The binder covered a patch on the growth inhibitor PemK, from Eubacteriales, made up of one face of a helix, a glutamate just beyond its end, and a neighbouring proline-containing loop that led into a strand.

The target sequence: MMNFSQGDIIKISNLKDAMLVVSKNEFIKKTGVFHVCPLLENYAEGPLHIKVRGVKDTSGTAICEQLKLIDPSARSCKRIDRVPYHMIMNVSDAIQGIFEYD

The starting design, a minibinder of 65 residues: MSPEKLLYYGMLLRRARRVLREELSAGRTFEEAWEAFERSVALFPLAAAQFTREELREILEEAAQ

Here is the predicted structure of the unmutated complex.
Amino acid sequence: MMNFSQGDIIKISNLKDAMLVVSKNEFIKKTGVFHVCPLLENYAEGPLHIKVRGVKDTSGTAICEQLKLIDPSARSCKRIDRVPYHMIMNVSDAIQGIFEYD
Amino acid sequence: MSPEKLLYYGMLLRRARRVLREELSAGRTFEEAWEAFERSVALFPLAAAQFTREELREILEEAAQ
């Protein structure tokens, strides 16, 4: 089984956009699945649109409202980069805001 | 407060709670937690830009309640 971690930037077969893995590592380990946000280039920043840049210079804006569940046993996934921890904190904070109590 | 600022406020309040918990559990003071919170927020420039330093202090004080 390929190991993926929070903060990885991956490519998923047959999908054009790179994806940022946002799920907590313990969740991924226990469930075998993970959540991603697509990274789009030239997309305006905002509270739910977080600019990120991987250590290998993969860049984009994480579209937090387009959160998706990925089963890597059902889809071919390849790690291509990863983001510094502070960027995943910013993305995670934005995602949590979508589900805040009224 | 604008809808956009309210979203950033929620994000920073959650971050403040995390920073405060981590710093106090490590035996550090509230003022040391404040310094850590300021450093963390500086790494989120768009959110930081929404608030004055005094407003950020108030967010950390709310997290302590």

The target's helix presented His86, Met89, Asn90, Asp93, Ala94, Gln96 and Gly97, followed by Glu100; the loop supplied Glu45, Gly46 and Pro47, and the strand Ile50. The binder's first helix spanned this patch, with Glu4, Leu7 and Tyr8 against the loop, Arg14 and Arg15 against the helix, and Met11 between the two. Its Leu43, Phe44 and Leu46 made a second area of contact. All structures and changes in binding described here were computed, and none was measured.

The first variant had histidine in place of Met11 and was predicted to improve binding greatly. Methionine had lain against the target's Pro47, Asp93 and Ala94. Histidine kept the packing with Asp93 and Ala94 and formed a hydrogen bond to the Pro47 backbone. Its compact ring probably suited the site by offering both a flat surface and a polar partner for the main chain. This variant became the incumbent, the best design so far and the base for further substitutions.

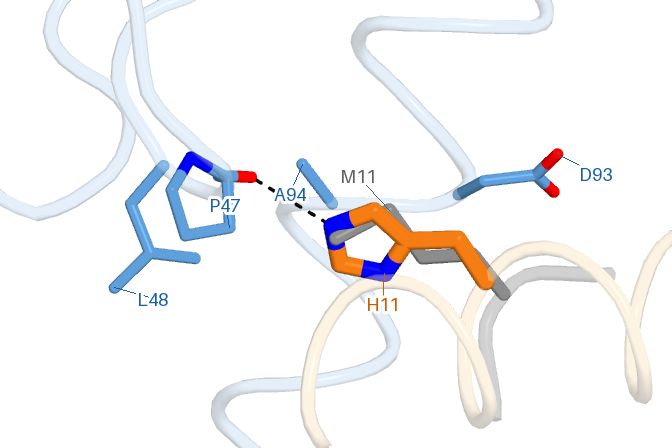
Histidine (orange) in place of the binder's Met11 (gray), with the target's Pro47, Leu48, Asp93 and Ala94 in blue. Dashes in these pictures mark polar contacts in a single prediction; a bond that most other predictions lack is treated as absent in the text.

Asparagine in place of Arg15, together with valine in place of Leu43, scored far below the incumbent. Arg15 had rested on the target's Met89, hydrogen-bonded to Asn90 and formed a salt bridge with Asp93, while Leu43 had met the target's His86 and Asn90. The variant could not be placed reliably on the target, and this result alone did not separate the substitutions.

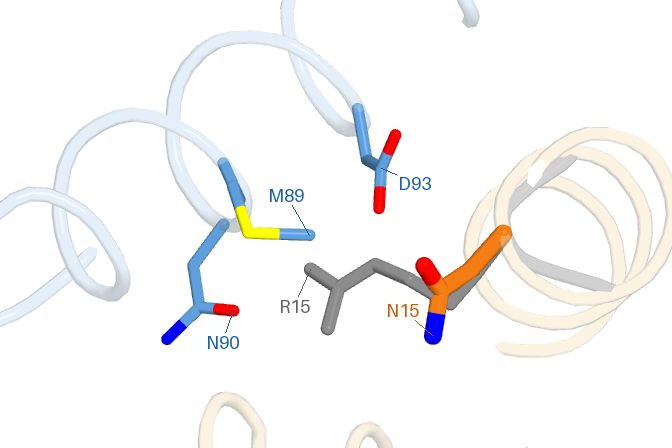
Asparagine in place of Arg15, laid onto the earlier design's pose, beside the target's Met89, Asn90 and Asp93.

Glycine in place of Leu43, in the binder's second helix, was predicted to impair binding. The hydrogen bond from this residue's backbone to the target's Asn90 survived, since it needed no side chain, but the packing against His86 disappeared. That loss may account for the result, along with glycine's tendency to loosen a helix.

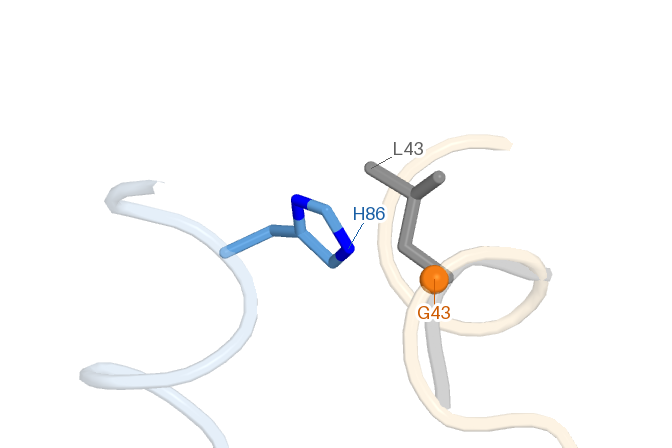
Glycine in place of Leu43, next to the target's His86.

With isoleucine in place of Tyr8, the design scored far below the incumbent. The tyrosine had leaned on the target's Pro47, and the variant had no dependable binding pose. Aromatic rings often sit well on proline, and a branched aliphatic side chain may have been a poor match for that surface.

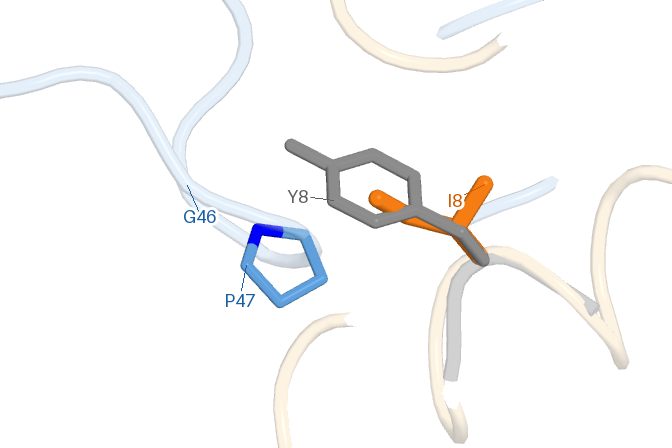
Isoleucine in place of Tyr8, superposed on the earlier design's pose, with the target's Gly46 and Pro47.

Asparagine in place of Tyr8 was predicted to impair binding severely. Again the binder's position on the target was uncertain. Asparagine can form hydrogen bonds, as tyrosine can, but it presumably lacked the reach and breadth to cover the target's Pro47.

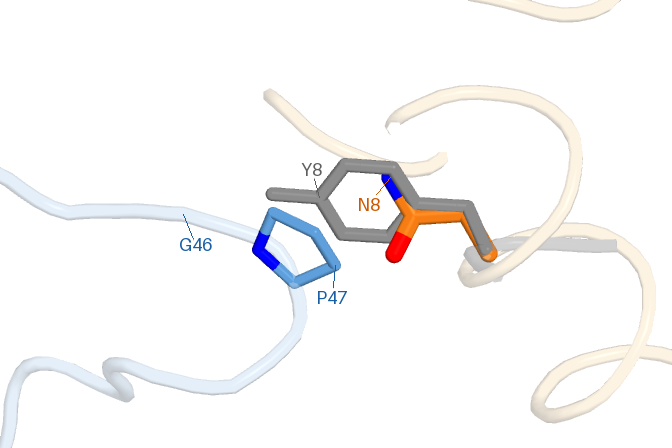
Asparagine in place of Tyr8, laid onto the earlier design's pose, near the target's Gly46 and Pro47.

Phenylalanine in place of Tyr8 also scored far below the incumbent, with no trustworthy model of the complex. Only the hydroxyl had been removed, so an aromatic ring was evidently not enough. The hydroxyl seemed to matter, although the incumbent's packing on the target's Pro47 did not show why.

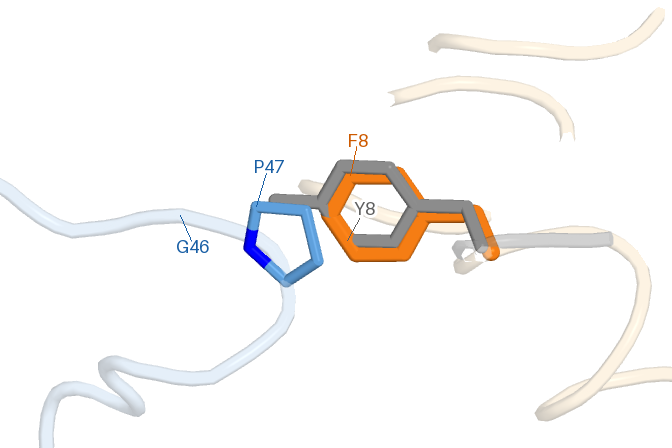
Phenylalanine in place of Tyr8, with the target's Gly46 and Pro47.

Asparagine in place of Phe44, in the loop between the binder's second and third helices, left predicted binding about the same. Phenylalanine had touched the target's Ile50 and Asn90, whereas asparagine reached only Asn90. The hydrophobic contact with Ile50 therefore looked dispensable here, but with nothing gained, Phe44 stayed.

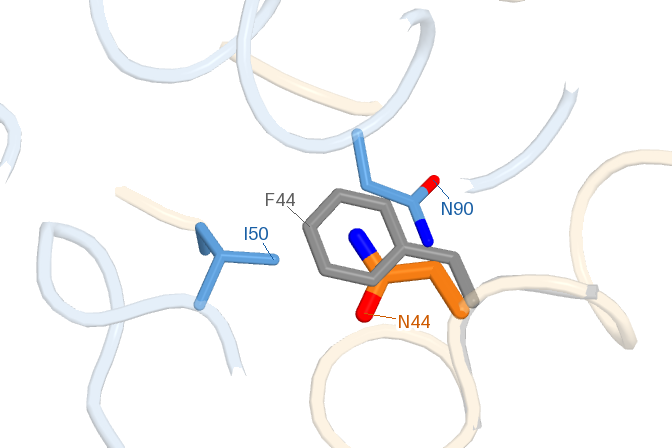
Asparagine in place of Phe44, alongside the target's Ile50 and Asn90.

A variant with tryptophan in place of Glu4, near the start of the first helix, scored about level with the incumbent. The indole kept glutamate's contact with the target's Pro47 and extended onto Gly46. Covering more of the loop brought no clear predicted benefit, and the substitution was not kept.

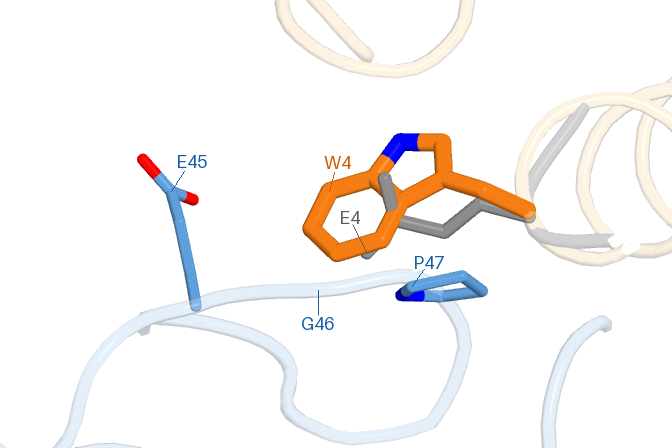
Tryptophan in place of Glu4, by the target's Glu45, Gly46 and Pro47.

Phenylalanine in place of Leu7 was predicted to impair binding sharply. Leucine had nestled against the target's Pro47, and the variant gave no reliable arrangement of the two proteins. Both side chains are hydrophobic, so shape was the likelier problem: the larger, rigid ring may not have fitted beside the loop.

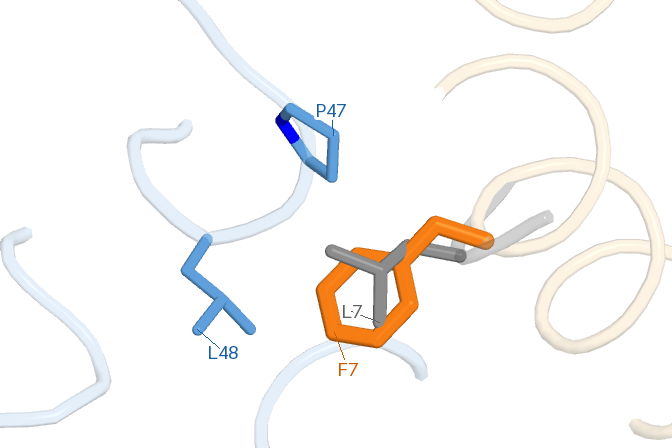
Phenylalanine in place of Leu7, with the target's Pro47 and Leu48.

Glutamine in place of Arg14 scored far below the incumbent. Arginine had hydrogen-bonded to the backbone of the target's Asp93, lain along Gln96 and made a salt bridge with Glu100. The variant's pose was too uncertain to interpret, but a shorter, neutral side chain could not have supplied that charge pairing.

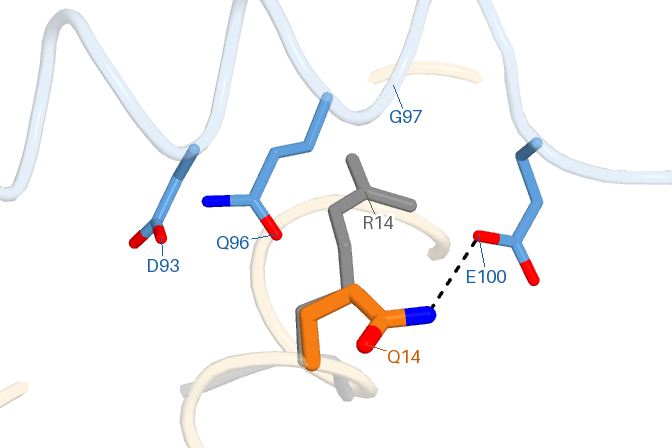
Glutamine in place of Arg14, among the target's Asp93, Gln96, Gly97 and Glu100.

Combining phenylalanine in place of Arg14 with tyrosine in place of Phe44 was predicted to impair binding heavily. No well-defined complex emerged. Losing arginine's polar contacts was a plausible cause, given the glutamine result, but the effect of the added hydroxyl at binder position 44 could not be judged separately.

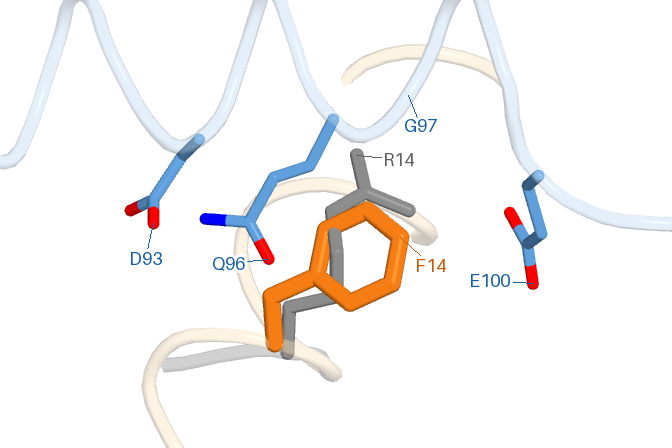
Phenylalanine in place of Arg14, with the target's Asp93, Gln96, Gly97 and Glu100.

Asparagine in place of Arg15, this time alone, scored far below the incumbent and left the binder without a reliable placement. This substitution was thus damaging even without valine at position 43. Asparagine carries no charge to pair with the target's Asp93, and was probably too short to span Met89 and Asn90 as arginine had.

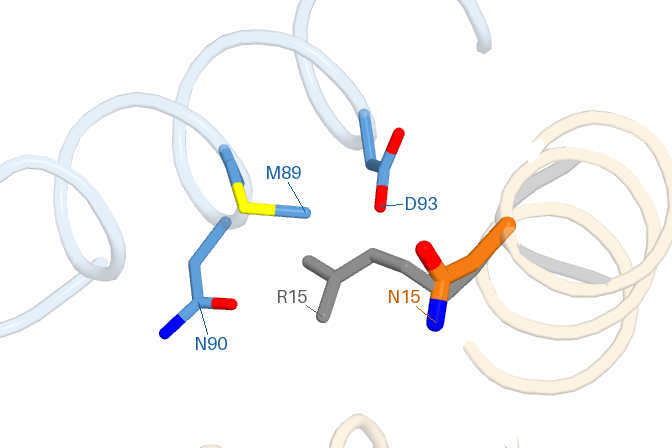
Asparagine in place of Arg15, superposed on the earlier design's pose, with the target's Met89, Asn90 and Asp93.

Aspartate in place of Glu4 was predicted to improve binding, and it joined His11 in the incumbent. Both acids touched the target's Pro47, so the contacts did not explain the gain. Aspartate is often comfortable in the first turn of a helix, and its shorter side chain may have fitted more neatly, but that remained conjecture.

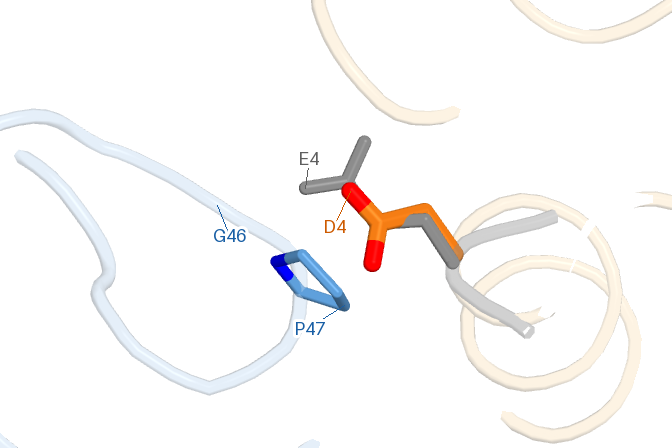
Aspartate in place of Glu4, beside the target's Gly46 and Pro47.

Alanine in place of Leu46, in the binder's third helix, scored above the new incumbent and was carried forward. Like leucine, it lay against the target's Glu45. A methyl group sufficed for that contact, and it may have helped to have less hydrophobic bulk beside a charged residue.

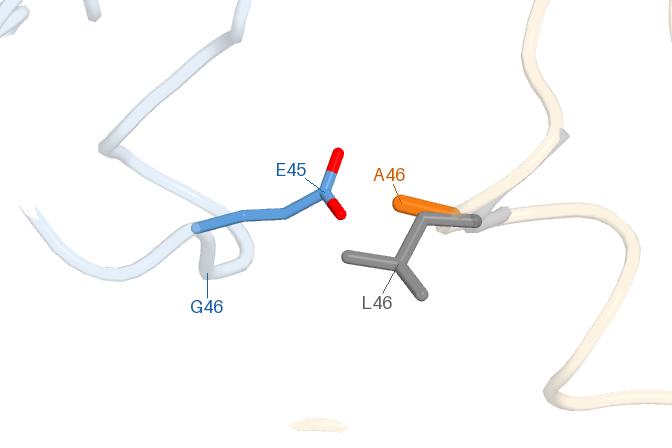
Alanine in place of the binder's Leu46, with the target's Glu45 and Gly46.

Glycine in place of Ala16 made no appreciable difference to predicted binding. Neither residue kept up any contact with the target from this spot on the first helix, which was consistent with the neutral result. The incumbent retained alanine.

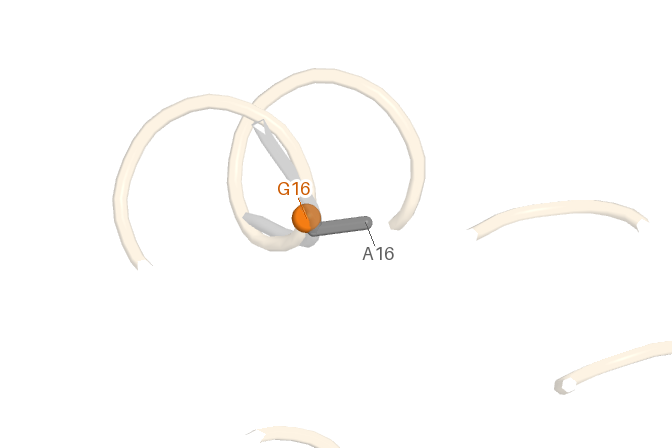
Glycine in place of Ala16, with no target residue near enough to be drawn.

Threonine in place of Phe44 was predicted to impair binding greatly. It lost the target's Ile50 and only grazed Asn90. Asparagine had given up Ile50 without penalty, albeit in an earlier incumbent, so the diminished contact with Asn90 was the more likely cause. Threonine's branching close to the backbone might also have disturbed the binder's loop.

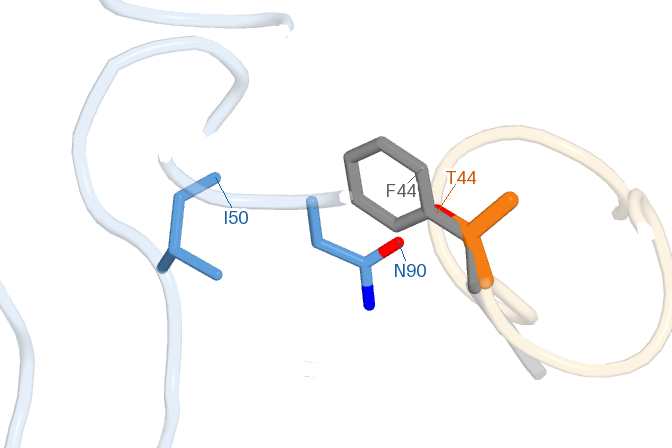
Threonine in place of Phe44, near the target's Ile50 and Asn90.

A variant carrying arginine in place of Tyr9 and asparagine in place of Leu43 scored above the incumbent, and both substitutions were kept. Position 9, on the first helix, had no lasting contact with the target before or after. Asn43 preserved leucine's packing against the target's His86 and its backbone hydrogen bond to Asn90. The contacts therefore offered no explanation, and neither substitution could be credited alone.

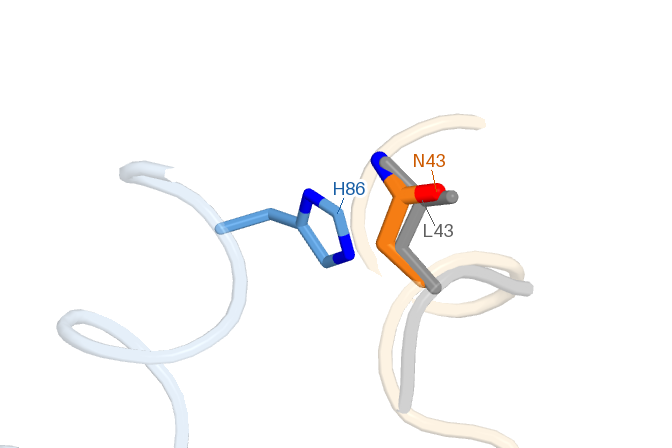
Asparagine in place of Leu43, beside the target's His86.

Isoleucine in place of Tyr8, repeated in this newer background, scored far below the incumbent and again could not be positioned with any certainty. By now the tyrosine lay over the target's Gly46 as well as Pro47, and hydrogen-bonded to the Gly46 backbone. A need for both the ring and a hydroxyl at its tip would fit the isoleucine, asparagine and phenylalanine results alike.

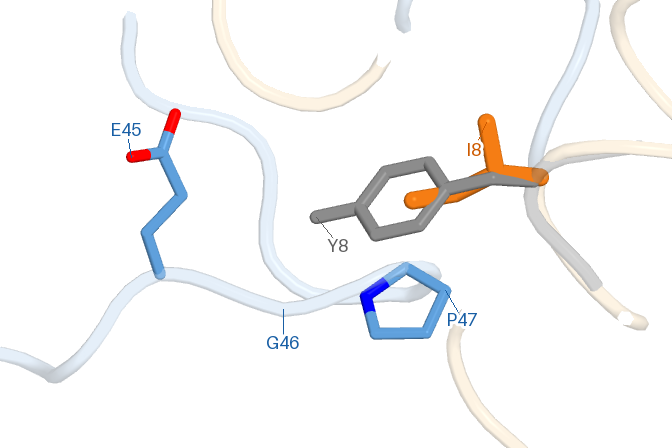
Isoleucine in place of Tyr8, laid onto the earlier design's pose, with the target's Glu45, Gly46 and Pro47.

With valine in place of Arg14, binding was predicted to be severely impaired. Valine still touched the target's Asp93 and Gln96, but the hydrogen bond to the Asp93 backbone and the salt bridge to Glu100 were gone. A new hydrogen bond from the binder's Arg18 to the target's Tyr85 did not compensate. Taken with the other substitutions here, this suggested that arginine's charge and reach mattered beyond simple packing.

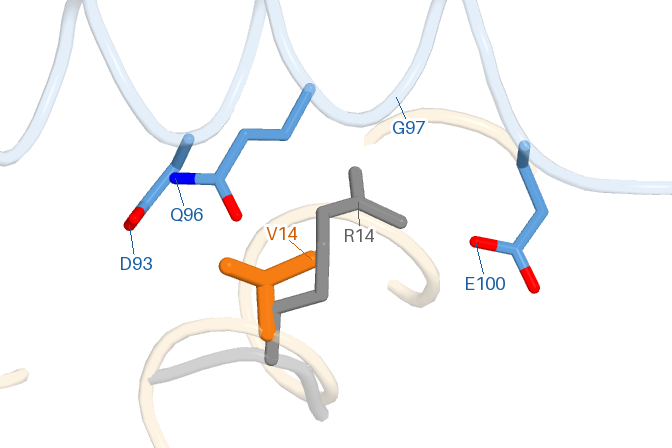
Valine in place of Arg14, alongside the target's Asp93, Gln96, Gly97 and Glu100.

The best design overall carried Asp4, Arg9, His11, Asn43 and Ala46. It scored far above the starting design, and its interface was predicted with confidence.

Its sequence: MSPDKLLYRGHLLRRARRVLREELSAGRTFEEAWEAFERSVANFPAAAAQFTREELREILEEAAQ

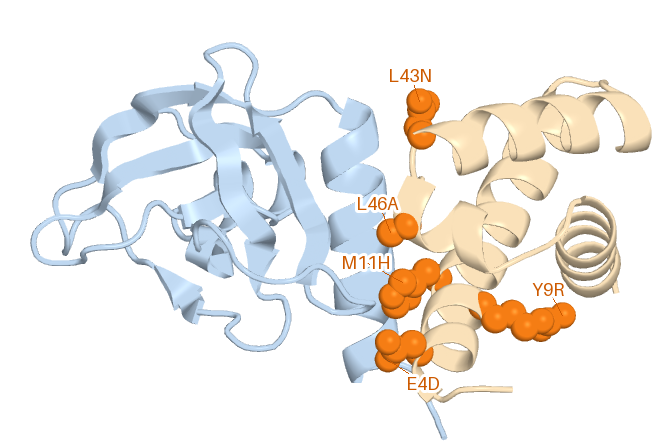
The whole final complex, with the target pale blue, the binder pale orange and the side chains that differ from the start as orange spheres.

Against this surface of PemK, the predictions favored a binder helix that engaged the proline loop and the target's helix together. At the loop, that meant leucine at binder position 7 and tyrosine, hydroxyl included, at 8, with histidine at 11 hydrogen-bonding to the target's Pro47 backbone. Further along, it meant long, positively charged side chains: Arg14 for the target's Glu100 and Arg15 for its Asp93. The choices to avoid were phenylalanine at 7 or 8, smaller side chains at 8, and uncharged replacements for either arginine.

The remaining binder positions allowed more freedom. The predictions preferred the shorter aspartate at 4 and alanine at 46, and extra bulk at 4 earned nothing. At 43 they favored a side chain able to reach the target's His86, such as leucine or asparagine, over glycine. At 44 they accepted phenylalanine or asparagine, both of which stayed against the target's Asn90, and strongly disfavored threonine.